How does a small protein get a grip on a surface that mixes greasy side chains with hydroxyls and charges of both signs? This largely helical site on a MerR family transcriptional regulator from Clostridium sets tyrosines and leucines among serines, threonines and charged residues. A binder has to cover the nonpolar patches while compensating polar groups for the water they lose.

Target sequence: MKTIYSIDDISKMTMLSTRTIRNYIKLGLLNGSKTNGYWQFTSDDISKFMNNDYVTQSLNTKRNSLIYDYILNDCKSINSVCSIYDYPVENNVEAKSLYNKILKKINSNEYNNLKFSYNYSNNMVRIILIGDPNEINELIMC

Starting minibinder, 91 residues: SDYEGFMKRLVESSPERAAELLKEYVEEGLLSPYIAWLLVQIVRLLREGREEEALKIARAAYFAFDDNEVAQEILEYLIDLLEERERRRRQ

Modelled complex:
Amino acid sequence: MKTIYSIDDISKMTMLSTRTIRNYIKLGLLNGSKTNGYWQFTSDDISKFMNNDYVTQSLNTKRNSLIYDYILNDCKSINSVCSIYDYPVENNVEAKSLYNKILKKINSNEYNNLKFSYNYSNNMVRIILIGDPNEINELIMC
Amino acid sequence: SDYEGFMKRLVESSPERAAELLKEYVEEGLLSPYIAWLLVQIVRLLREGREEEALKIARAAYFAFDDNEVAQEILEYLIDLLEERERRRRQ
């Protein structure tokens, strides 16, 4: 379990660009410390960030776009799926462990047009996967 | 400019007219269907006089869709307009 997080860590946790994360820092919505030119954040810094109303609303907006664009897009590839998986977890460590397992599988495979979203709140991890049913089944079952 | 004229028409439109104006952008792949739908909801809130709520949604969308240049330009226009109106109300 990490005690110190980087901008890249937060970018991966939120699925937002590092540019967006840096803009949140400029706006005072994400606070941390800068050591030798590198931003560092504690778990408390991230918790305050993830509970901010603008941040929450922005993350929900991005997540909603994945689902609604899937439903509203009539030009889907043949045989696709939009799936939502909810996993109860006891704490942030379990949530991070689950996230890292899935991210490793995604990074070690050449999935075709796979879209992925991760959210952790209220002792629940929600994962959204959009793409080929066979690829998603293999990713989740392993 | 033509873009500024379009933005003015969009803001002044009914939700139904706004949806029609944005349809070509969606068909050309410049906006996703969800972004277009969200912009129509902002217009609906404007017609209902709910400008504070519209501004909140526009700001959240601006950060959410930083990878879509067309969305960024439309949302920037809306945010600038609504922030100026808010400042005038406080005076």

All structures and binding outcomes here are computational predictions from a model of the interface, not measurements. Each candidate makes one substitution in the parent sequence, the best binder up to that point.

## Candidate 1: K56->R

K56->R, in the binder's fourth helix, leaves the modelled interface about the same. Lysine rests against target Q57, whereas arginine keeps the positive charge but only grazes that residue. The parent sequence keeps K56.

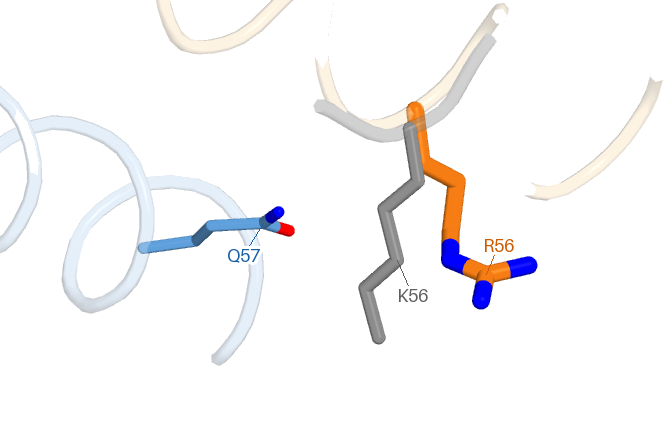
K56->R beside target Q57, with the old side chain in gray, the new one in orange and target residues in blue. Each close-up shows one of several predicted models, with close polar atoms joined by dashes; the discussion ignores those that don't recur across predictions.

## Candidate 2: A64->Q

With A64->Q, also in helix 4, the modelled interface deteriorates sharply. Alanine sits against target T61 and K62, with backbone hydrogen bonds to S58 and K62. The variant cannot be placed reliably, which suggests that glutamine is too long for such a close approach.

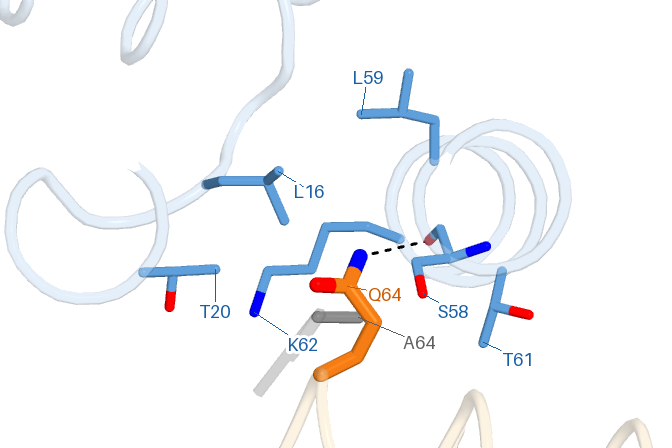
A64->Q among target residues including S58, T61 and K62.

## Candidate 3: R59->A

R59->A causes a large deterioration in the modelled interface. This helix 4 arginine only brushes target Y54, yet the alanine variant has no dependable docked structure. So faint a contact does not explain the loss.

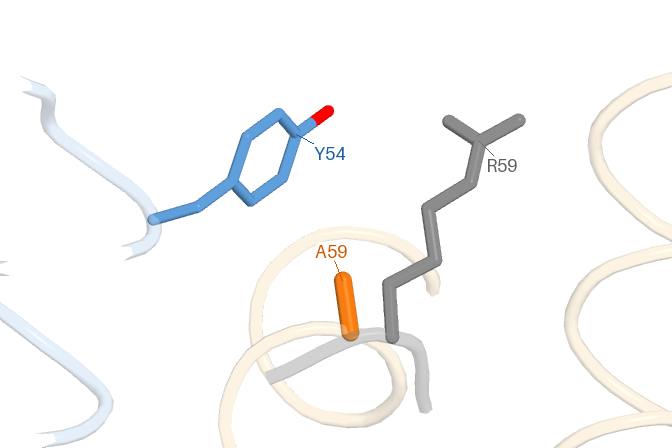
R59->A next to target Y54.

## Candidate 4: A64->W

Under A64->W, the modelled interface deteriorates badly. Alanine's snug fit against target T61 and K62 gives way to an uncertain binding arrangement. Polar glutamine and aromatic tryptophan fare alike, pointing to size as the likely problem.

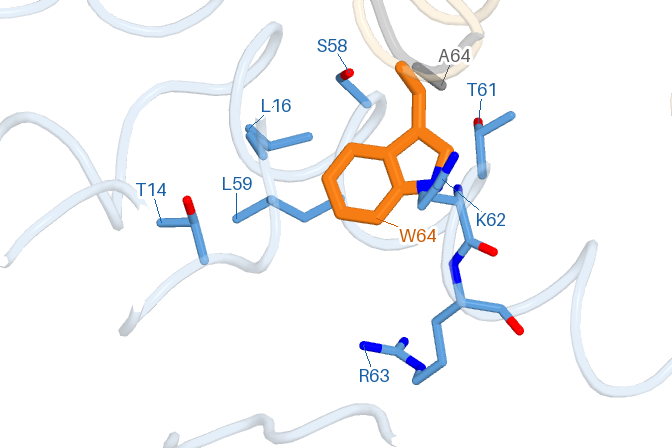
A64->W laid onto the parent's pose, near target residues including S58, T61 and K62.

## Candidate 5: A60->L

A60->L, one turn earlier in helix 4, makes the modelled interface much worse. Alanine lies against target Q57 and S58 and has a backbone hydrogen bond to S58. With leucine the prediction does not settle on a placement, perhaps because the branched side chain holds the helices apart.

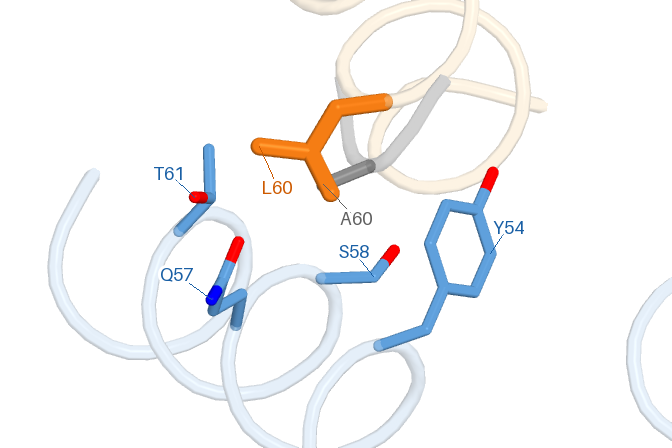
A60->L with target Y54, Q57, S58 and T61.

## Candidate 6: Q72->E

With Q72->E in helix 5, the modelled interface improves greatly. Glutamine has no consistent partner, but the similarly sized, negatively charged glutamate forms a salt bridge with target R19, the likely source of the gain.

Binder F63 also gains a backbone hydrogen bond to target T20, while target S58 loses its packing with binder A60 and its backbone hydrogen bond with binder A64. E72 joins the parent sequence.

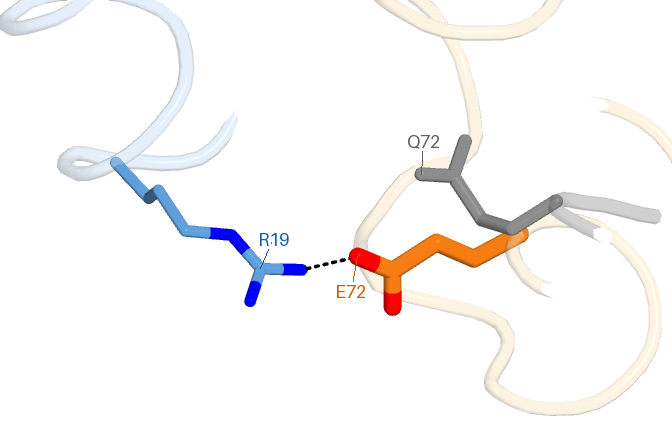
Q72->E beside target R19.

## Candidate 7: F63->I

F63->I in helix 4 brings a steep deterioration of the modelled interface. Phenylalanine covers target T20, Y24 and L27; isoleucine retains Y24 and L27 but loses both the packing and the backbone hydrogen bond at T20.

Binder D66 trades its hydrogen bond with target S17 for one with N23, and new packing by binder R59 and A60 does not compensate. A flat ring seems to fill this patch better than a short, branched chain.

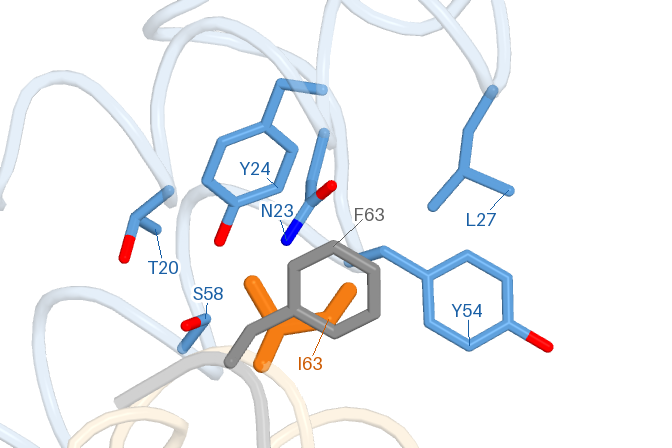
F63->I among target residues including T20, Y24 and L27.

## Candidate 8: A60->S

A60->S makes little difference to the modelled interface. Serine preserves alanine's contact with target Q57 and the backbone hydrogen bond to S58. It is apparently small enough to fit, but its hydroxyl brings no evident benefit, so A60 stays.

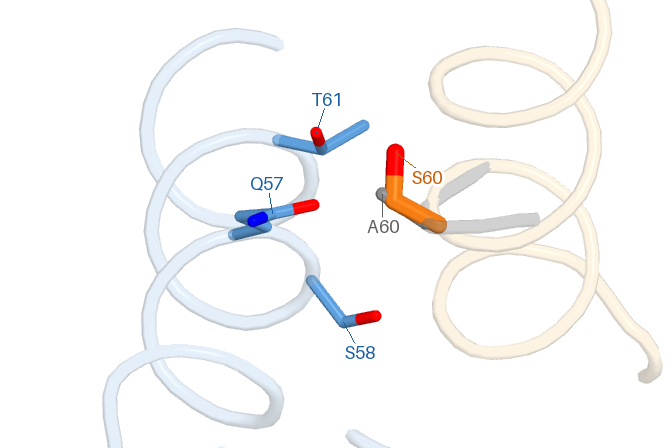
A60->S with target Q57, S58 and T61.

## Candidate 9: P33->K

After P33->K in helix 3, the modelled interface deteriorates severely. Proline makes a nonpolar contact with target L72, while the lysine variant yields no trustworthy complex. A flexible, charged chain may sacrifice both that contact and proline's constraint on the backbone.

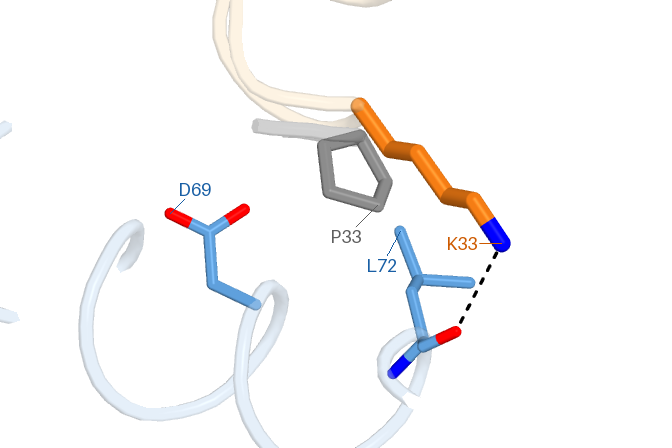
P33->K near target D69 and L72.

## Candidate 10: F63->Y

F63->Y improves the modelled interface. The ring still meets target T20 and Y24, and the backbone hydrogen bond to T20 survives, but contact shifts from target L27 to Y54. A ring with a polar tip plausibly suits this tyrosine-lined patch. Y63 is carried forward alongside E72.

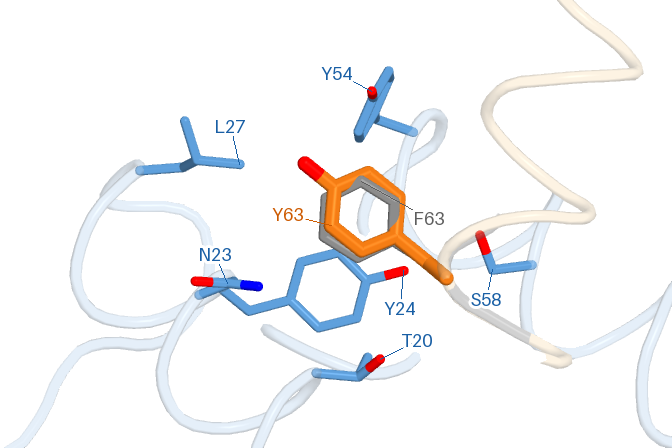
F63->Y with target residues including T20, Y24, L27 and Y54.

## Candidate 11: I35->L

With I35->L in helix 3, the modelled interface holds steady. Neither isomer makes lasting contact with the target. Binder P33 gains contact with target D69, and binder Y34 a hydrogen bond to target N64. Meanwhile, binder F65 loses target T61, and binder D66 loses a salt bridge that the parent now makes with target R19. These shifts may cancel, and I35 is retained.

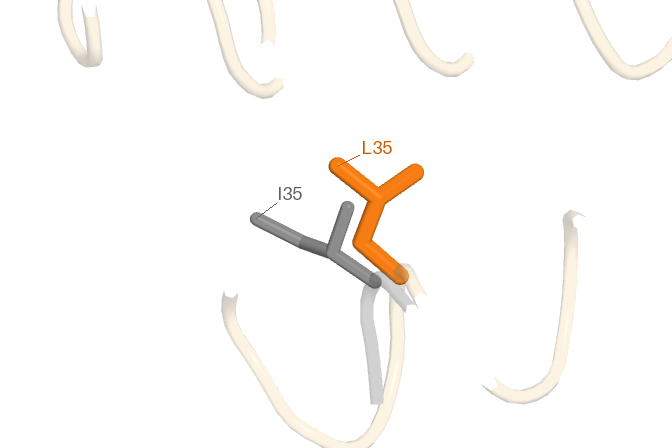
I35->L, with no target residue close enough to draw.

## Candidate 12: R59->D

R59->D reverses a charge, and the modelled interface improves. Where arginine skims target Y54 and S58, aspartate settles against Y54 and hydrogen bonds to it. Since alanine does so poorly here, the benefit probably comes from a well-placed acceptor for the tyrosine hydroxyl and not simply from removing arginine. D59 enters the parent sequence.

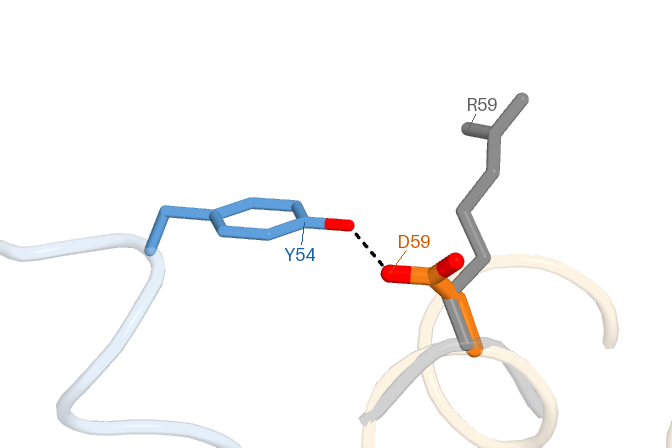
R59->D beside target Y54.

## Candidate 13: Y34->F

Y34->F removes a hydroxyl from helix 3, and the modelled interface deteriorates greatly. The ring still lies along target N64, S65 and Y68, but the backbone hydrogen bond to target D69 disappears, while binder Y63 gains contact with target N23. The hydroxyl may help position this segment, though the contacts do not fully explain so large an effect.

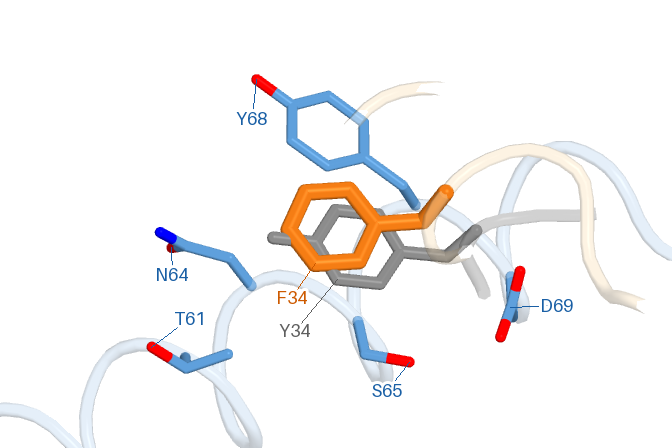
Y34->F with target T61, N64, S65, Y68 and D69.

## Candidate 14: Y63->F

The reversion Y63->F leaves the modelled interface essentially unchanged. Phenylalanine keeps the backbone hydrogen bond to target T20 and the contacts with T20, Y24 and Y54, and adds L27. Tyrosine's earlier advantage may depend on context, since binder D59 now also engages target Y54. The parent sequence keeps Y63.

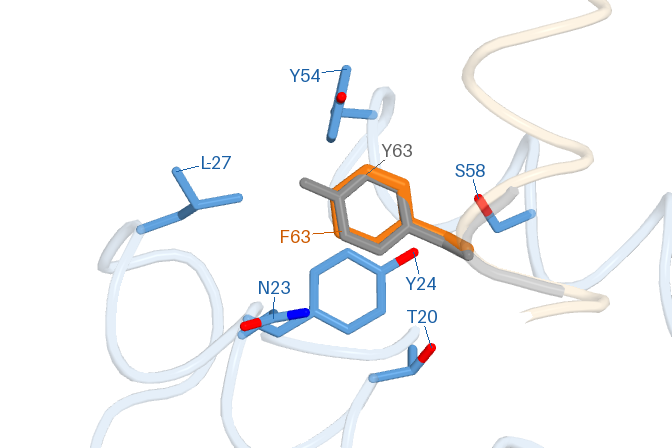
Y63->F among target residues including T20, Y24, L27 and Y54.

## Candidate 15: F65->L

With F65->L, at the end of helix 4, the modelled interface deteriorates. Phenylalanine spreads across target T61, K62 and S65, which leucine hardly reaches. Binder A64 gains contact with target S58, but binder D66 loses its salt bridge to target R19. Hydrophobicity alone seems insufficient without the ring's reach.

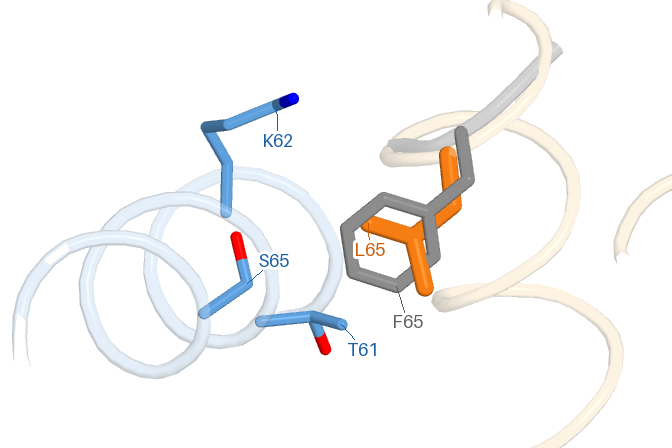
F65->L facing target T61, K62 and S65.

## Candidate 16: A60->Y

A60->Y produces a far poorer modelled interface. Tyrosine retains the contact with target Q57 and the backbone hydrogen bond to S58, and even adds contact with Y54, so the contacts offer no explanation. Taken with leucine and serine at this position, the result suggests that bulk is costly.

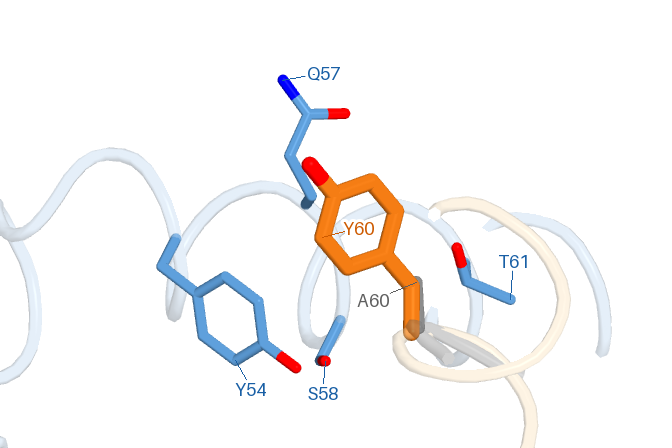
A60->Y with target Y54, Q57, S58 and T61.

## What this target wants

The best design is candidate 12, which combines Q72->E, F63->Y and R59->D. Its interface is confidently predicted and greatly improved over the starting model.

Final sequence: SDYEGFMKRLVESSPERAAELLKEYVEEGLLSPYIAWLLVQIVRLLREGREEEALKIADAAYYAFDDNEVAEEILEYLIDLLEERERRRRQ

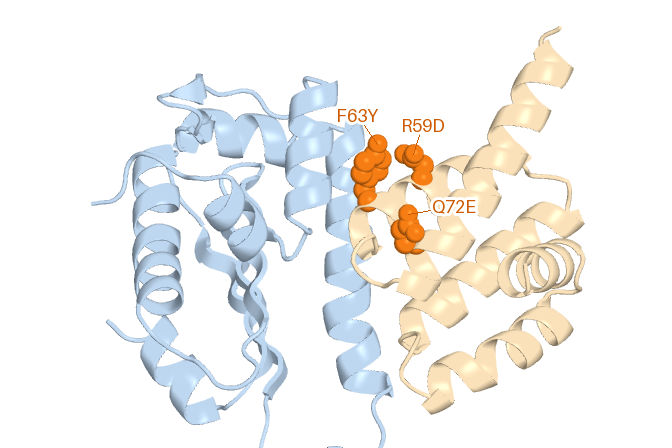
The final complex, with the target in pale blue, the binder in pale orange and the substituted side chains D59, Y63 and E72 as orange spheres.

The predictions favor acidic side chains with specific partners. Binder E72 pairs with target R19, which also forms a salt bridge with binder D66 and a hydrogen bond with binder Y62, two positions left untested. Binder D59 supplies a hydrogen bond to target Y54.

They also favor aromatic rings at three binder positions: tyrosine or phenylalanine at 63 against target T20, Y24 and Y54, phenylalanine at 65 across target T61, K62 and S65, and tyrosine at 34 along target N64, S65 and Y68. Where helix 4 approaches the target from Q57 to K62, small residues do best, with alanine or serine at binder position 60 and alanine at 64.

The changes to avoid in the binder, according to these models, are adding bulk at 60 or 64, replacing the rings at 63 or 65 with branched chains, trimming 59 to alanine, removing the hydroxyl of Y34, and putting lysine in place of the proline that meets target L72.